Side-chain substitutions in a nanobody designed against phenylalanyl-tRNA synthetase

The starting design was a 121-residue nanobody, modelled with its three binding loops (CDRs) and part of its framework against a sequence from the beta subunit of Microbacterium phenylalanyl-tRNA synthetase. All structures, and all verdicts on whether a change helped or hurt binding, were computed rather than measured.

Target: MHWRRWRSQARTRIAATGPLQSLTIAELRLSEQPLTIDPHPHRRVRAWVRFGETPARVEAIVARWTPDAVGIRFTIGGASHRCWVWLGAVETI

Starting design: EVQLVESGGGVVQPGGSLRLSCAASGFTFSTRAVYWYRQAAGIERELIASISYSGRKYYVKSVKGRFTISRDNSENTMYLQMNSLRAEDTGLYYCATRKFDFREGPTDLHWGQGTLVTVSS

This is the structural model for those sequences.
Amino acid sequence: MHWRRWRSQARTRIAATGPLQSLTIAELRLSEQPLTIDPHPHRRVRAWVRFGETPARVEAIVARWTPDAVGIRFTIGGASHRCWVWLGAVETI
Amino acid sequence: EVQLVESGGGVVQPGGSLRLSCAASGFTFSTRAVYWYRQAAGIERELIASISYSGRKYYVKSVKGRFTISRDNSENTMYLQMNSLRAEDTGLYYCATRKFDFREGPTDLHWGQGTLVTVSS
Repeated sequence: MHWRRWRSQARTRIAATGPLQSLTIAELRLSEQPLTIDPHPHRRVRAWVRFGETPARVEAIVARWTPDAVGIRFTIGGASHRCWVWLGAVETI
Repeated sequence: EVQLVESGGGVVQPGGSLRLSCAASGFTFSTRAVYWYRQAAGIERELIASISYSGRKYYVKSVKGRFTISRDNSENTMYLQMNSLRAEDTGLYYCATRKFDFREGPTDLHWGQGTLVTVSS
């Protein structure tokens, strides 16, 4: 139990440093490139995300993608998060 | 077989410049995004720059304004121009790519062997 609490507290502190960043509509260009949505999101990736200016490495589920961006979901301390990151920011597990 | 071969690493003083190259073979280069990663001692590889199939560029904040990614599709080569180098830029620099498949999304990355950049006085 203390291992889970320690890791949760560390990520919770990072998540409190600022708002979760996501790619903007202009960056995503959804009207100019294909968007694929996984009807049953299940694929796990490790991803670099940013809370404010603070980078964090998270494990996430891939929910959707374009040729250059990935929409992911992840949980920190029981809180759900969703954002878009560049495709190069994720690695398969 | 996908192959990526980095070159251009070396030892430079702070404030100096280096130009890295990534020569690609074994796939259709013009259709894939290509990436530069950096690995400092004791840290996981971090994405630092990318260039899409259409030439759109992305940089992490720590290198934006100092590094320039580019590609030459006729030479199957990607480049990283690194200016105003700092001690914290020291590390092993990898190029990488992946196959994009709109049905599967992100696939495993294929990595080059890396080229060492050392910034020291």

Numbering runs sequentially along each chain, without an antibody scheme. The binder's CDR3 lay across target Trp65, Pro67, Leu87 and Val90, while its CDR2 reached Asp68 and Trp86. Binder Tyr35, Tyr37 and Leu47 gathered around target Gly88, and framework residues Glu44 and Lys61 formed salt bridges with target Arg57 and Glu53.

The first trial, P106M, replaced a CDR3 proline that rested against target Leu87 and Val90 and made a backbone hydrogen bond to Arg43. The variant came out far behind the starting design in the prediction. It could not be placed reliably on the target, but the rigid proline ring may have been holding the loop in shape.

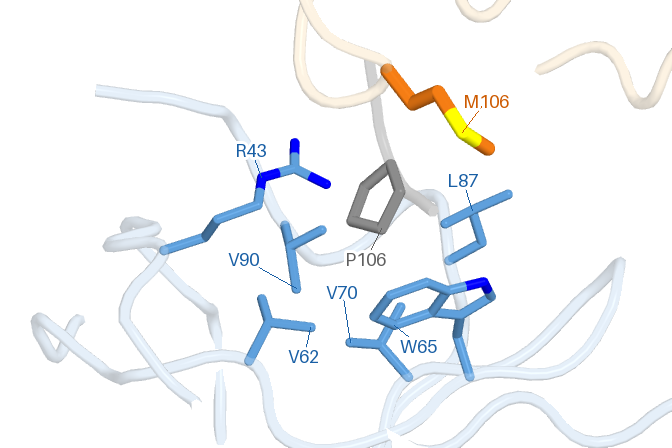
P106M is overlaid on the earlier pose, with the old side chain gray, the new one orange, and target residues including Arg43, Leu87 and Val90 blue. Here and below, any dashes link polar atoms that lie close in one sampled model; the description keeps to bonds found in a majority of the models.

R56D changed a CDR2 arginine that formed a salt bridge with target Asp68, hydrogen-bonded to the Glu27 backbone and lay against Arg29 despite their like charges. The substitution was predicted to diminish binding sharply. No dependable pose emerged; aspartate probably fell short of these partners and was repelled by Asp68.

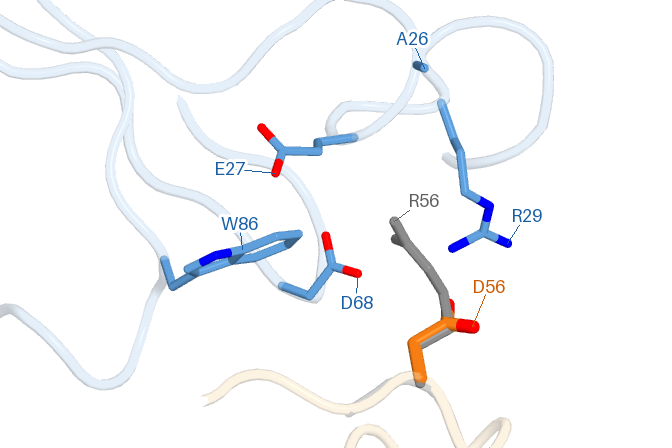
R56D is overlaid on the earlier pose near target Glu27, Arg29 and Asp68.

R56F/L109I exchanged the same arginine together with a CDR3 leucine that leaned on target Glu91. The pair underperformed in silico, and its position was uncertain. Phenylalanine cannot supply arginine's polar bonds, although the isoleucine may also have contributed.

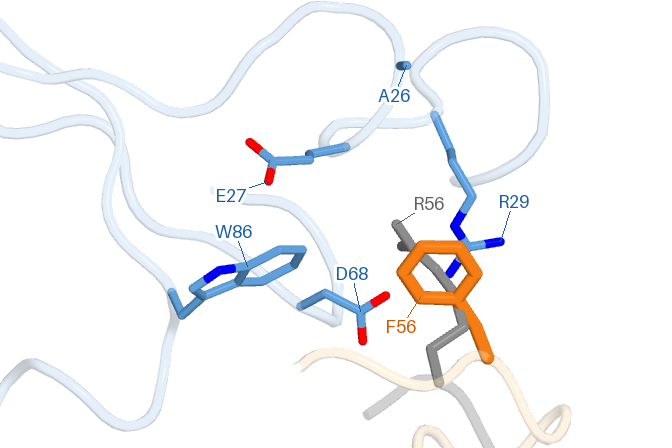
R56F appears with target Glu27, Arg29, Asp68 and Trp86.

In CDR3, R103Y/P106Y altered an arginine that grazed target Trp65 and the proline beside Leu87 and Val90. This variant fell well behind in the prediction. Its contacts were unresolved, but the result was consistent with a need for a compact, rigid residue at binder position 106.

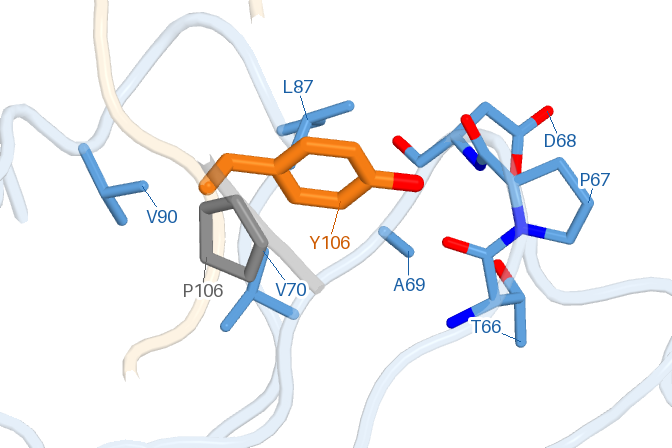
P106Y is superimposed on the earlier pose beside target Val70, Leu87 and Val90.

L109E put glutamate in place of the binder leucine touching target Glu91. Predicted binding diminished. The model offered no trustworthy arrangement, though trading a nonpolar contact for repulsion between neighboring acids was a plausible cause.

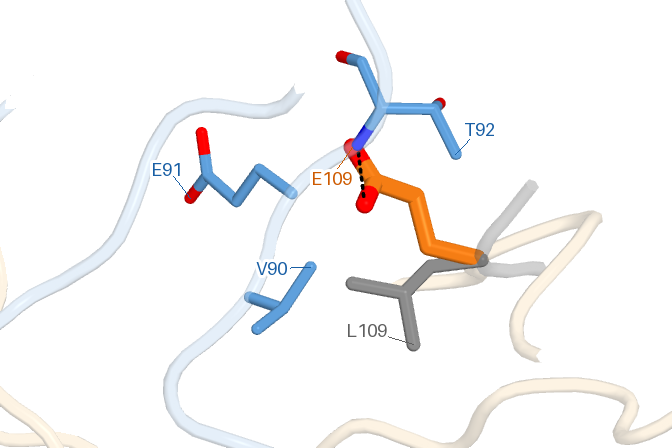
L109E is shown with target Val90, Glu91 and Thr92.

R56K/T107D changed the arginine paired with target Asp68 and a CDR3 threonine that skimmed Thr92. It underperformed badly in silico and had no settled pose. Lysine keeps the charge but lacks arginine's flat, hydrogen-bonding guanidinium group. That difference, or the added aspartate, could have been responsible.

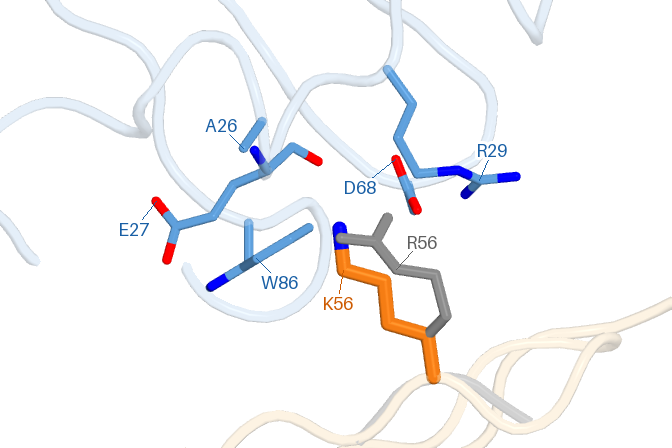
R56K is laid over the earlier pose near target Glu27, Arg29 and Asp68.

R98F/R103M replaced two CDR3 arginines. Arg98 packed against target Leu87 and hydrogen-bonded to the backbones of Leu87 and Val90, whereas Arg103 hardly reached Trp65. The prediction put the variant far behind. With no reliable placement to inspect, the loss of Arg98's hydrogen bonds was the likelier explanation, though it was not tested alone.

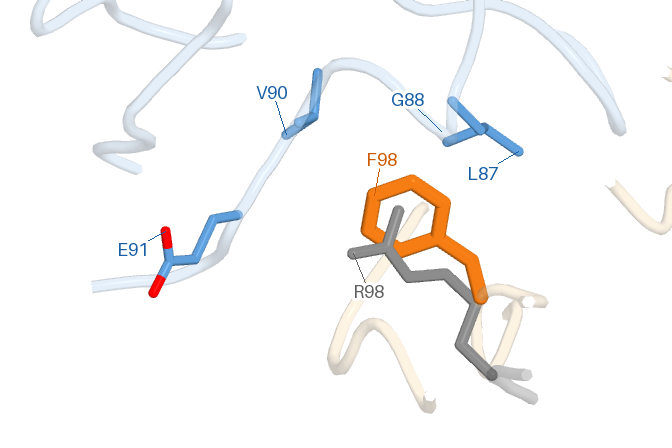
R98F appears beside target Leu87, Gly88, Val90 and Glu91.

Y58S substituted serine for a CDR2 tyrosine lying against target Trp86. It was predicted to diminish binding greatly. The complex was poorly defined, and serine was presumably too small to cover the broad tryptophan ring.

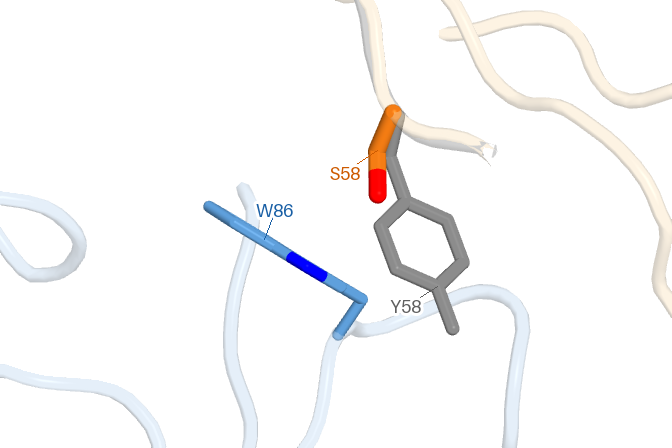
Y58S is overlaid on the earlier pose next to target Trp86.

Y35F/Y58R changed that tyrosine along with the CDR1 tyrosine resting on target Gly88. The combination came out behind in the prediction, without a clear pose. Arginine may have suited Trp86 less well than a ring did, but the missing hydroxyl at binder position 35 could also have mattered.

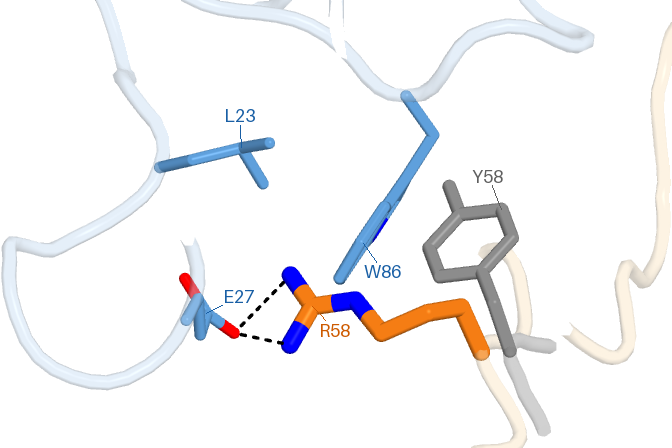
Y58R is shown with target Leu23, Glu27 and Trp86.

Y58K/D108T altered the tyrosine on target Trp86 and a CDR3 aspartate hydrogen-bonded to Thr92. In silico, it underperformed the running best, still the starting design. Its contacts could not be assigned; either the loss of the ring or a disturbed bond to Thr92 might have accounted for the result.

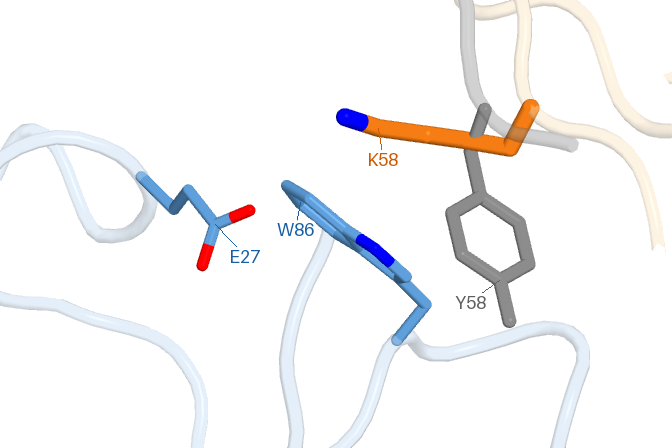
Y58K appears with target Glu27 and Trp86.

R98F/R103V revisited the arginine bonded to the target's Leu87 and Val90 backbones and the one near Trp65. Predicted binding dropped steeply, and the placement was again doubtful. Similar results with valine and methionine at binder position 103 pointed toward the shared R98F, although both variants also lacked Arg103.

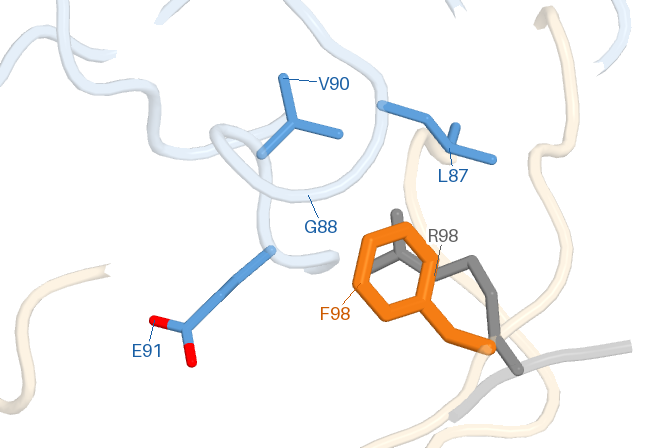
R98F is superimposed on the earlier pose near target Leu87, Gly88 and Val90.

F102Y/G105D changed a CDR3 phenylalanine whose backbone hydrogen-bonded to target Thr36 and Trp65, and a nearby glycine that brushed Arg43 and Trp65. The variant underperformed by a wide margin in silico. No firm pose was found. The added hydroxyl might have crowded the interface, or the loop might have needed a turn that glycine makes easily.

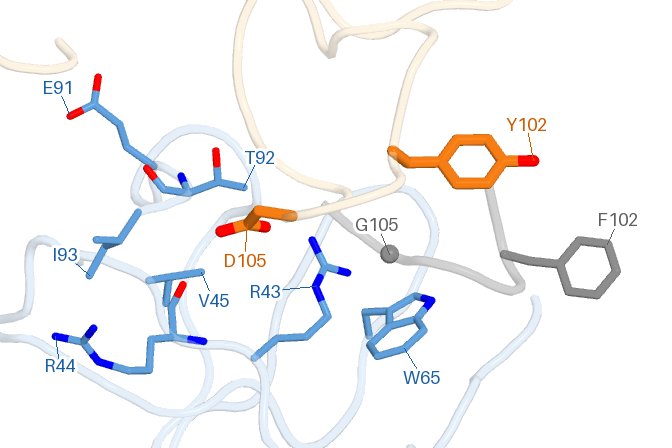
F102Y/G105D is laid over the earlier pose, with target residues including Arg43, Trp65 and Glu91.

S52L replaced a CDR2 serine that had no consistent contact with the target. It came out ahead in the prediction and became the running best. Leu52 packed against target Asp68 and Trp86, binder Tyr53 now met Pro67, and the backbones of binder Tyr53 and Ser54 hydrogen-bonded to Asp68. The larger nonpolar side chain probably filled a gap and settled the surrounding loop onto the target, which would explain why its neighbors gained contacts too.

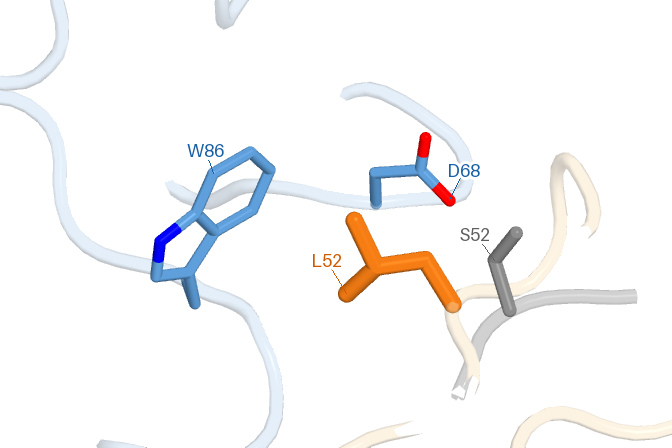
S52L is shown with target Asp68 and Trp86.

On that background, R32Y/L109F changed a CDR1 arginine with no lasting target contact and the CDR3 leucine, which now only brushed target Val90 and Glu91. The pair was predicted to boost binding, and both substitutions were carried forward. Phe109 lay against target Gly88 and Glu91, and binder Arg56 gained packing with Trp86, while Tyr32 remained without a steady partner. The broader phenylalanine plausibly covered this surface better, though an indirect effect of Tyr32 could not be excluded.

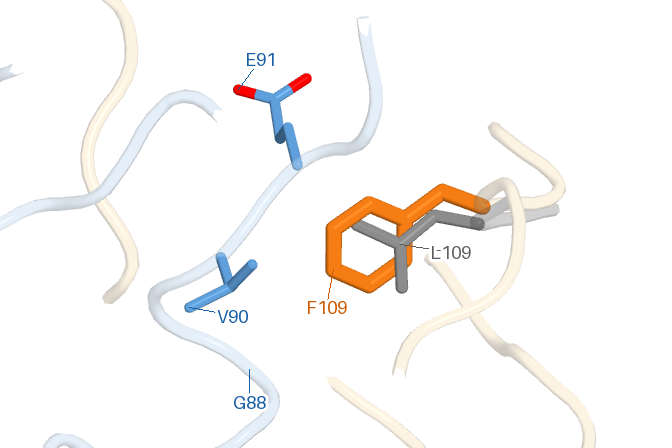
L109F appears beside target Gly88, Val90 and Glu91.

A33L/Y58H replaced a CDR1 alanine lacking any regular target contact and the CDR2 tyrosine on target Trp86. It far outperformed the running best in silico and took its place. His58 kept a ring against Trp86, and Leu33 just reached target Leu87. Meanwhile, binder Tyr53 and Arg98 ceased packing against Leu87, and Phe100 against Trp65. These contacts did not explain so large a gain, and neither substitution could be credited alone.

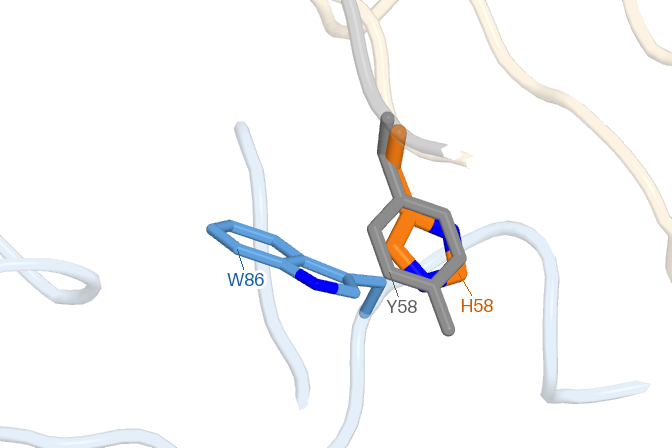
Y58H is shown next to target Trp86.

S50K/G105R changed a CDR2 serine in marginal contact with target Gly88 and the CDR3 glycine near Arg43 and Trp65. The prediction left it far behind the running best, with no credible pose. Long, charged side chains may not have fitted at these sites, and binder Arg105 could also have been repelled by target Arg43.

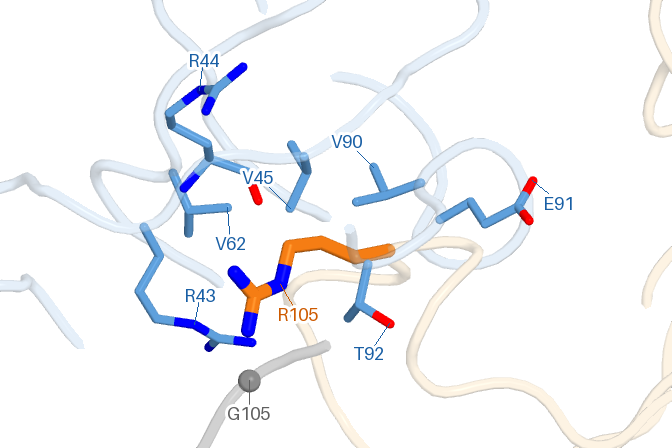
G105R is overlaid on the earlier pose near target Arg43, Arg44, Val90 and Glu91.

S54A/F109Y altered a CDR2 serine that hydrogen-bonded to target Asp68 through both backbone and side chain, and the phenylalanine on Gly88 and Glu91. It was predicted to diminish binding greatly. Ala54 scarcely met Asp68, and binder Arg56 lost its bond to the Glu27 backbone and its packing with Trp86. Tyr109 stayed against Glu91 and hydrogen-bonded to the Gly88 backbone, while binder Phe100 gained contact with Thr66 and Phe102 a backbone bond to Thr36. The losses in CDR2 probably outweighed these gains, though accommodating the tyrosine hydroxyl may have carried its own cost.

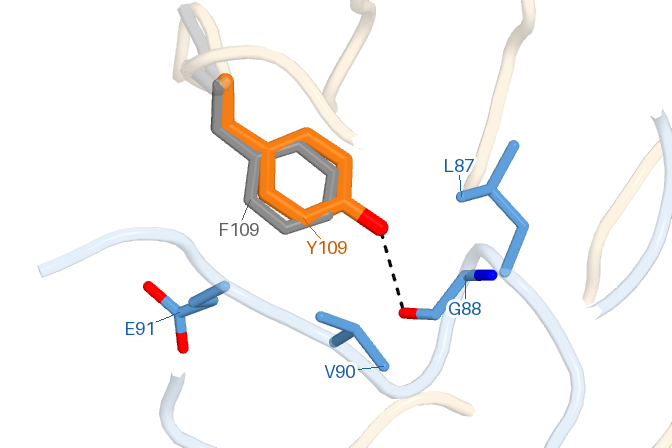
F109Y appears with target Leu87, Gly88, Val90 and Glu91.

The best design overall therefore carried R32Y/A33L/S52L/Y58H/L109F. It came out far ahead of the start in the prediction, and its interface was modelled with confidence.

Final design: EVQLVESGGGVVQPGGSLRLSCAASGFTFSTYLVYWYRQAAGIERELIASILYSGRKHYVKSVKGRFTISRDNSENTMYLQMNSLRAEDTGLYYCATRKFDFREGPTDFHWGQGTLVTVSS

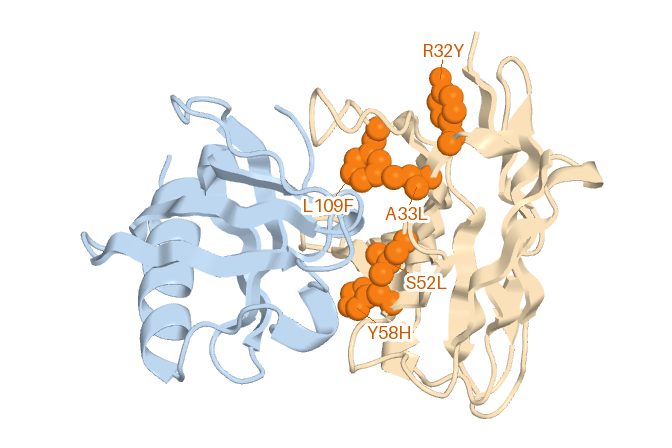
The whole final complex is shown with the target pale blue, the binder pale orange, and side chains that differ from the start as orange spheres.

Against this target, the predictions favored a CDR2 fitted closely around Asp68 and Trp86: leucine at binder position 52 for packing, serine at 54 for hydrogen bonding, arginine at 56 for the salt bridge, and a ring at 58, histidine in the best design. In CDR3 they favored Arg98 to engage the target backbone, Phe102 to cover the surface around Trp65, Gly105 and Pro106 in the adjoining stretch, Asp108 beside Thr92, and phenylalanine at 109. Binder Tyr35, Tyr37 and Leu47 around target Gly88 were retained, as were the framework salt bridges, and Tyr32 and Leu33 accompanied gains without clear roles.

Only binder positions 52, 56, 58, 106 and 109 were tested singly, so the other preferences were less certain. The predictions argued against an acid facing target Asp68 or Glu91, a small or charged replacement for the ring on Trp86, and bulky residues in place of binder Gly105 or Pro106. They favored adding nonpolar contact where there was room while keeping the polar bonds to Asp68 and the target backbone.